Scientist: What is the target?

Colleague: A reverse transcriptase zinc-binding domain-containing protein from the crab Portunus trituberculatus, or possibly one domain of it. Every structure and binding outcome here comes from computation, not experiment.

Scientist: We start from these sequences.

Target: MNLALDPYCPWCISILETMNHFMLECPRFHSHRVVLQEQLRALGVTTFDLPTLLGATGIDSSRQSAVLRLTCAFLNKTNQLQRL

Starting minibinder: NEEERRKLMAEYQKYKIKFLKYMEKTYDKLEYYYDLDDKDPNYKYSESEQKELNKILKERRKLASEMIEVEKKLQQ

Where do they meet?

Colleague: The binder lays two helices across a largely helical site. The target offers nonpolar residues such as M19, L54, L68, C72 and L75, polar ones such as T18, N20 and R69, and L84 at its tail.

Scientist: What happens with R60F, on the binder's second helix?

Colleague: It is predicted to stabilize the complex. The arginine hydrogen-bonds to the backbone of target L53, L54 and L68, while phenylalanine only packs against L68. Among these leucines, a nonpolar ring probably fits better than a partly buried charge. This becomes the reference.

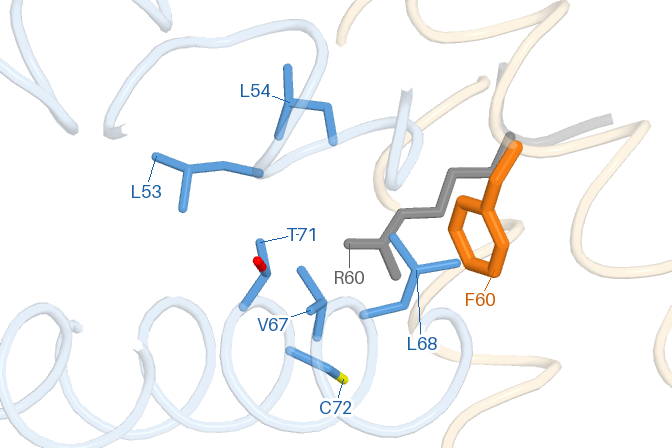
R60F near target L53, L54, L68 and C72, with the old side chain gray, the new one orange and target residues blue. Here and below, any dashes link polar atoms that lie close in one sampled model; the description keeps to bonds found in a majority of the models.

Scientist: And L30K, on the first helix?

Colleague: Computed binding goes down sharply, so leucine stays. It rests on target L68 and R69, whereas lysine finds no lasting contact, and binder E31 loses its salt bridge to R69. A positive charge is probably unwelcome beside that arginine.

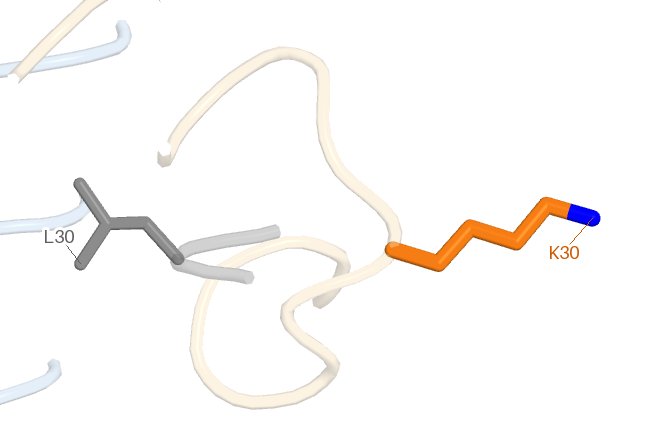
L30K, with the old binder overlaid on the new pose and no target residue near enough to draw.

Scientist: What about L20V, on the same helix?

Colleague: It comes out behind in the prediction and is dropped. Leucine lies against target L84; valine meets L81 instead, and binder E24 also loses L84. The shorter side chain seems to support the target's tail less well.

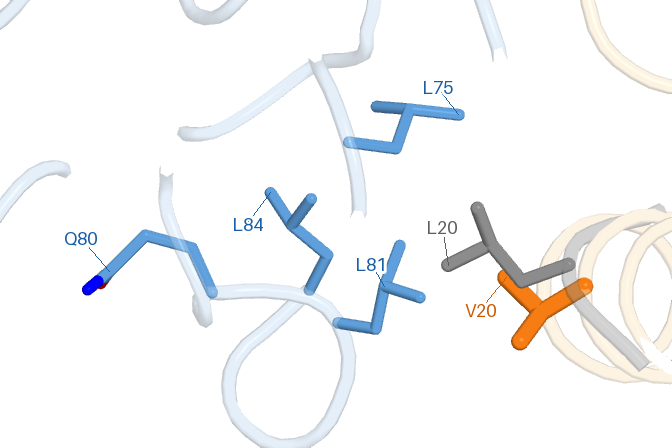
L20V beside target L75, L81 and L84.

Scientist: How does L57I fare, on the second helix?

Colleague: The mutation is predicted to be beneficial and joins R60F in the reference. Both side chains touch target Q64 and L68, so direct contacts don't explain the gain. Binder R61 regains a hydrogen bond to the backbone of target A56, perhaps through a subtle shift in packing.

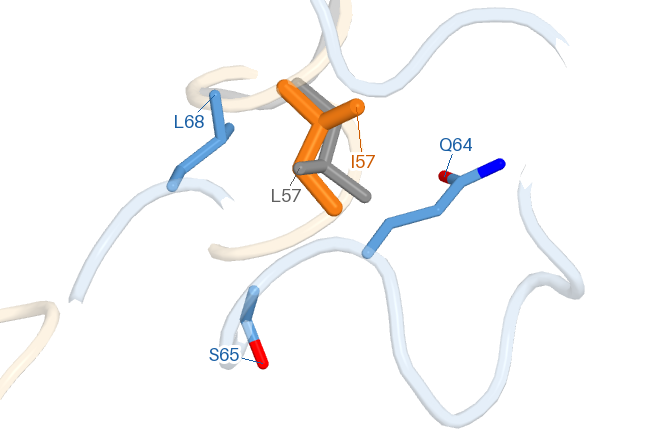
L57I beside target Q64, S65 and L68.

Scientist: What does Q13R do, on the first helix?

Colleague: Computed binding is about the same, and the reference stands. Glutamine contacts target L3 and arginine contacts L5, apparently an even trade near the start of the target's chain.

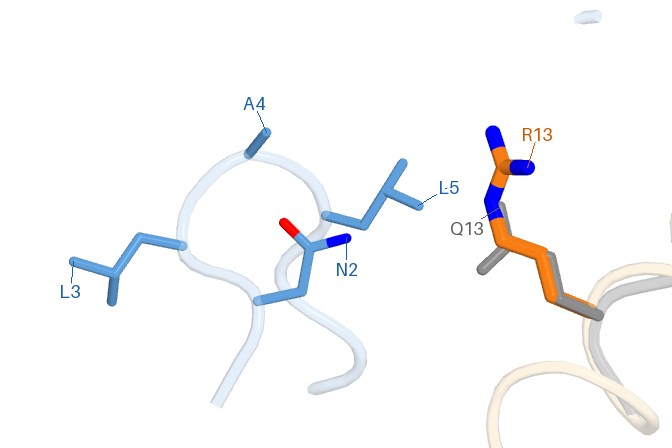
Q13R near target L3, A4 and L5.

Scientist: And Y12I+F60L, changing both helices?

Colleague: The pair is predicted to be neutral and isn't kept. Isoleucine gives up the tyrosine's packing on target T18 and its hydrogen bond to the M19 backbone. Leucine retains the contact with target L68, hinting that position 60 need not be aromatic, though the two effects can't be separated.

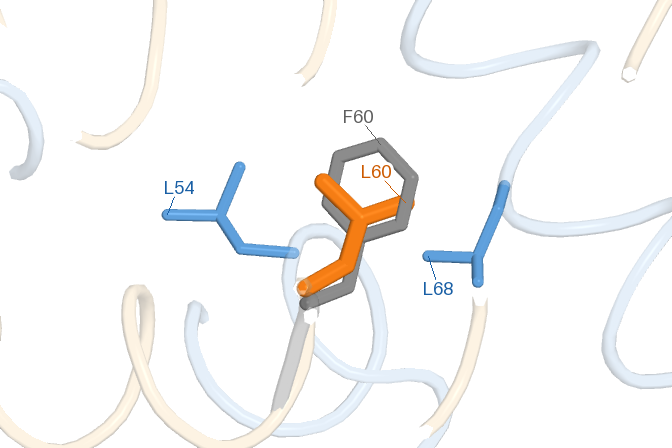
F60L beside target L54 and L68.

Scientist: What about R5M, near the binder's N-terminus?

Colleague: Predicted binding hardly moves, so arginine stays. It only grazes target L16, and methionine makes no persistent contact. There seems little at stake here.

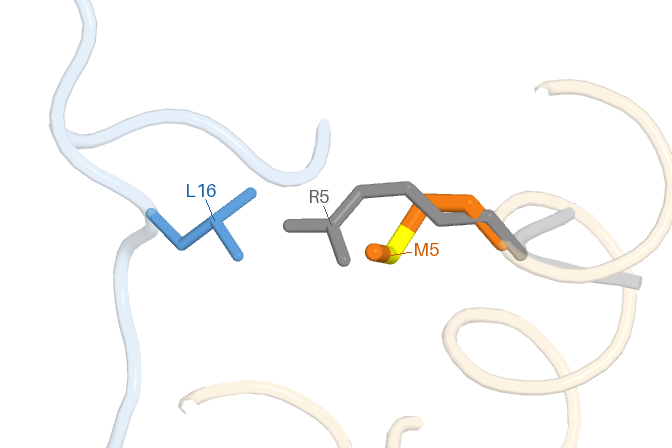
R5M near target L16.

Scientist: And E31I, farther along that helix?

Colleague: That is predicted to destabilize the complex and is discarded. Glutamate packs against target R69 and forms a salt bridge with it, while isoleucine merely brushes it. Losing the charge pairing is the likely cost.

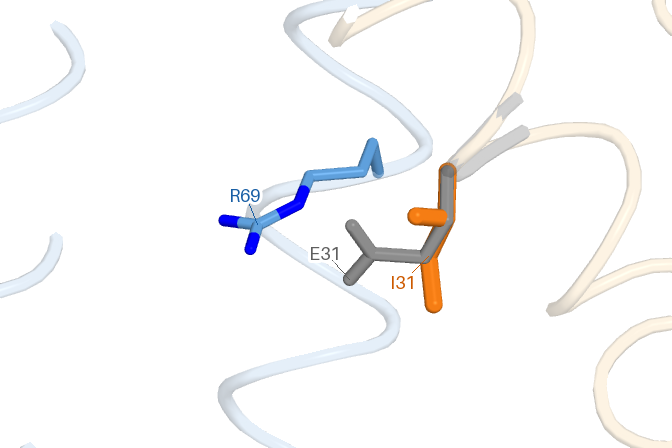
E31I beside target R69.

Scientist: How about L30F+L53K, one on each helix?

Colleague: They come out far behind in the prediction, and neither is kept. Phenylalanine retains target L68 and R69 and adds S65, but binder I57 loses L68. At binder position 53, leucine's packing on S65 gives way to lysine's faint contact with target S61 and S65. Crowding by the ring, the new charge, or both could be responsible.

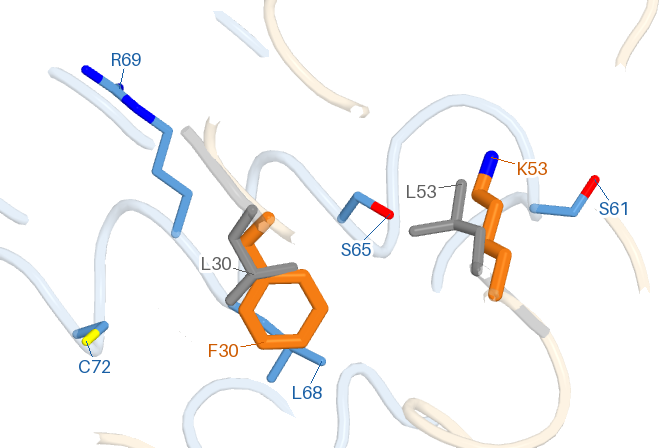
L30F+L53K near target S61, S65, L68 and R69.

Scientist: What happens with Q13R+M23A, both on the first helix?

Colleague: Computed binding goes up, and both enter the reference. Arginine leaves target L3 and just grazes A4 and L5. Methionine packs against target T71, C72, L75 and L81, which alanine touches lightly at most. Meanwhile binder L20, K21 and E24 gain contacts with target L75, L84 and L81, respectively. Since Q13R alone is predicted to be neutral, M23A is the likelier cause, perhaps by letting its neighbors settle closer.

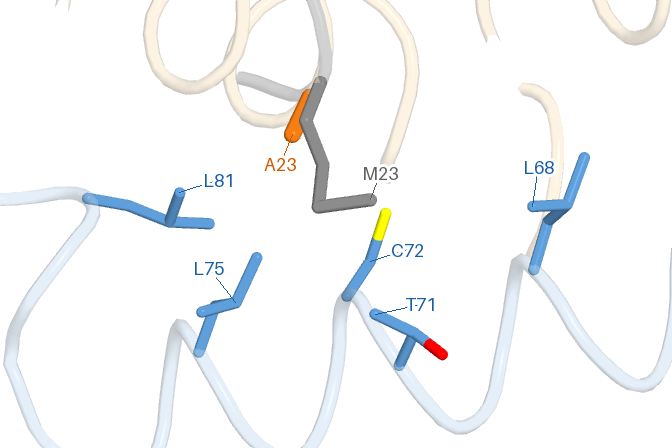
M23A facing target T71, C72, L75 and L81.

Scientist: And E24K+K55D, which reverses a charge on each helix?

Colleague: The prediction is level, leaving the reference unchanged. Lysine 24 keeps the glutamate's contact with target L81 but loses L84, and neither residue at 55 engages the target steadily. Neither position has a salt bridge to the target to lose, which may explain the tolerance.

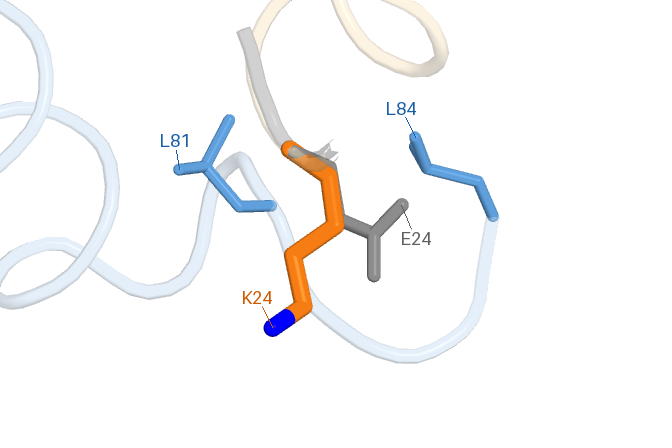
E24K beside target L81 and L84.

Scientist: What about Y27M+Q75L, in the first helix and at the binder's far end?

Colleague: Together they are predicted to be neutral and aren't adopted. Methionine keeps the tyrosine's contacts with target C72 and N76 but loses A73. Leucine packs against target T18, which glutamine only skims, while binder E71 trades its T18 hydrogen bond for one to the target's M19 backbone. These exchanges may balance out.

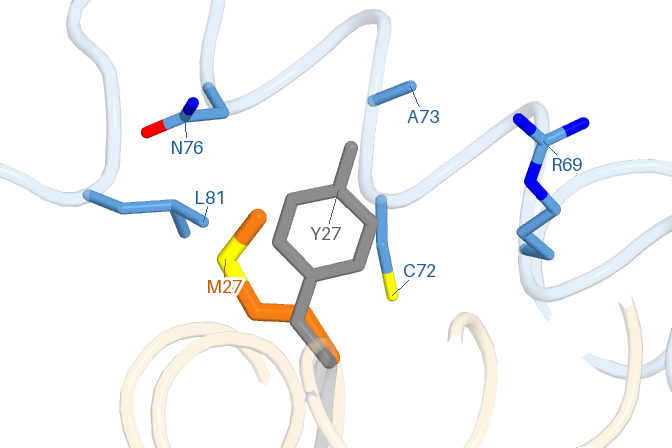
Y27M near target C72, A73 and N76.

Scientist: How does L20R do?

Colleague: It is predicted to be deleterious, so leucine remains. Arginine swaps target L75 and L84 for L81, and binder K21 loses L84 too. With valine also behind in the prediction, this spot seems to need both leucine's reach and its nonpolar character.

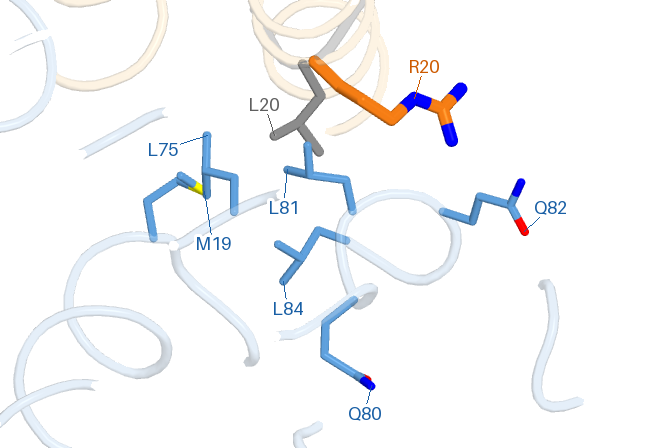
L20R among target L75, L81 and L84.

Scientist: And Q75L by itself?

Colleague: Computed binding holds steady, and glutamine stays. Leucine only brushes target T18 and N20, and binder E71 switches hydrogen bonds as before. That suggests Y27M is tolerated in the earlier pair, without Q75L masking a loss.

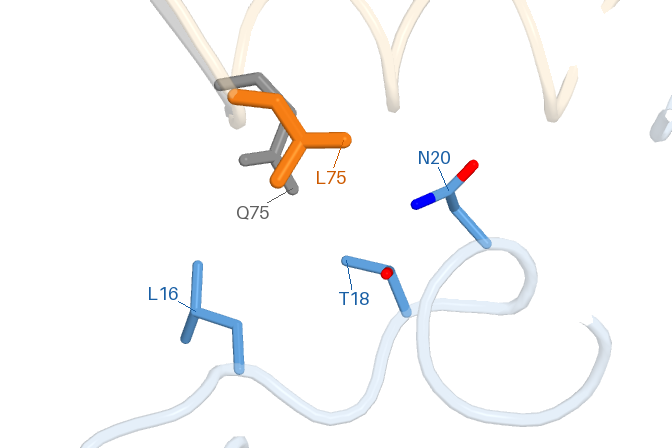
Q75L near target L16, T18 and N20.

Scientist: What does Y34H do, late in the first helix?

Colleague: It ties with the reference in the prediction and isn't kept. Both rings lie against target R69, and histidine adds a hydrogen bond to it. That bond may simply replace one to water.

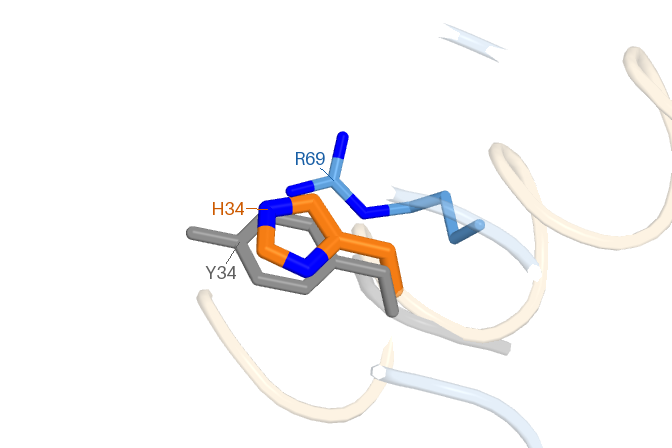
Y34H beside target R69.

Scientist: And M67L, on the second helix?

Colleague: It is predicted to be neutral, so methionine stays. Leucine loosens the packing on target M19 and grazes L54, but binder E71 picks up contact with M19, possibly compensating.

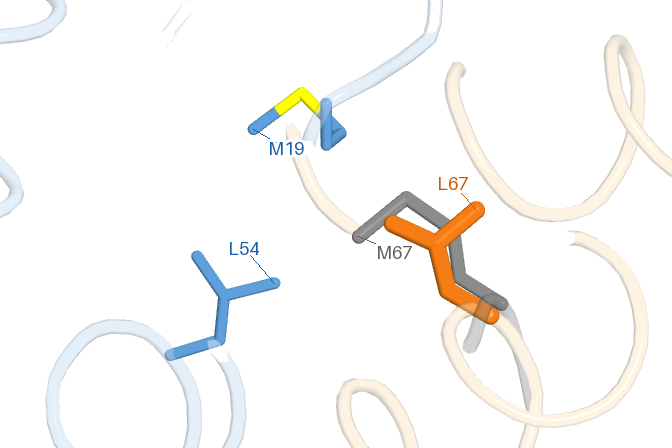
M67L near target M19 and L54.

Scientist: What about L8A, early in the first helix?

Colleague: Computed binding is essentially unchanged, and the reference stands. Neither side chain holds a contact with the target. Binder E2, R5 and M9 gain contacts nearby, with no net predicted benefit.

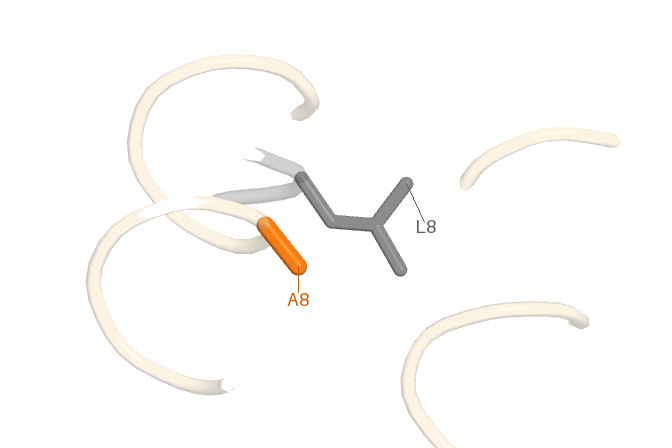
L8A, with no target residue close enough to draw.

Scientist: And K21Y+L53T, one per helix?

Colleague: This step is predicted to destabilize the complex strongly and is discarded. Tyrosine weakens the lysine's contact with target L84, threonine loses the leucine's light touch on target S65, and binder Y12, L20 and I57 also shed contacts. Both pairs that replace binder L53 fall far behind in the prediction, so it may brace the binder's helices, but no step isolates it.

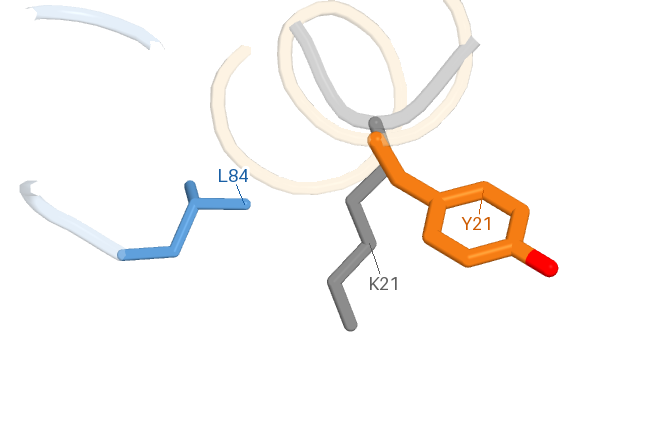
K21Y beside target L84.

Scientist: Which design is best overall?

Colleague: The one carrying R60F+L57I+Q13R+M23A. It comes out far ahead of the start in the prediction, and its interface is modelled with confidence.

Final design: NEEERRKLMAEYRKYKIKFLKYAEKTYDKLEYYYDLDDKDPNYKYSESEQKELNKIIKEFRKLASEMIEVEKKLQQ

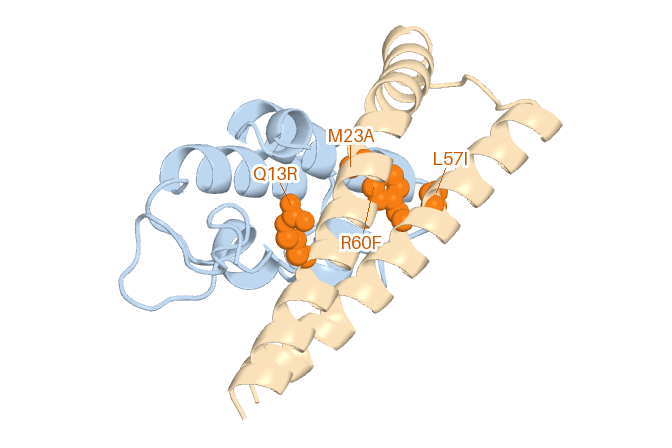
The final complex, with the target pale blue, the binder pale orange and side chains that differ from the start as orange spheres.

Scientist: So what does this target want from a binder?

Colleague: The predictions favor nonpolar side chains around target L68: leucine at binder position 30, isoleucine at 57, and phenylalanine, or possibly leucine, at 60. They favor glutamate at 31 to pair with target R69, leucine at 20 against target L75 and L84, and probably a small residue at 23, facing target C72. Binder positions 5, 8, 13, 34, 67 and 75 tolerate the replacements tried, with no predicted gain from those alone. The predictions argue against positive charge at 20, 30 or 60, shortening 20 to valine, and removing the acid at 31. Less certainly, they favor leaving binder L53 alone.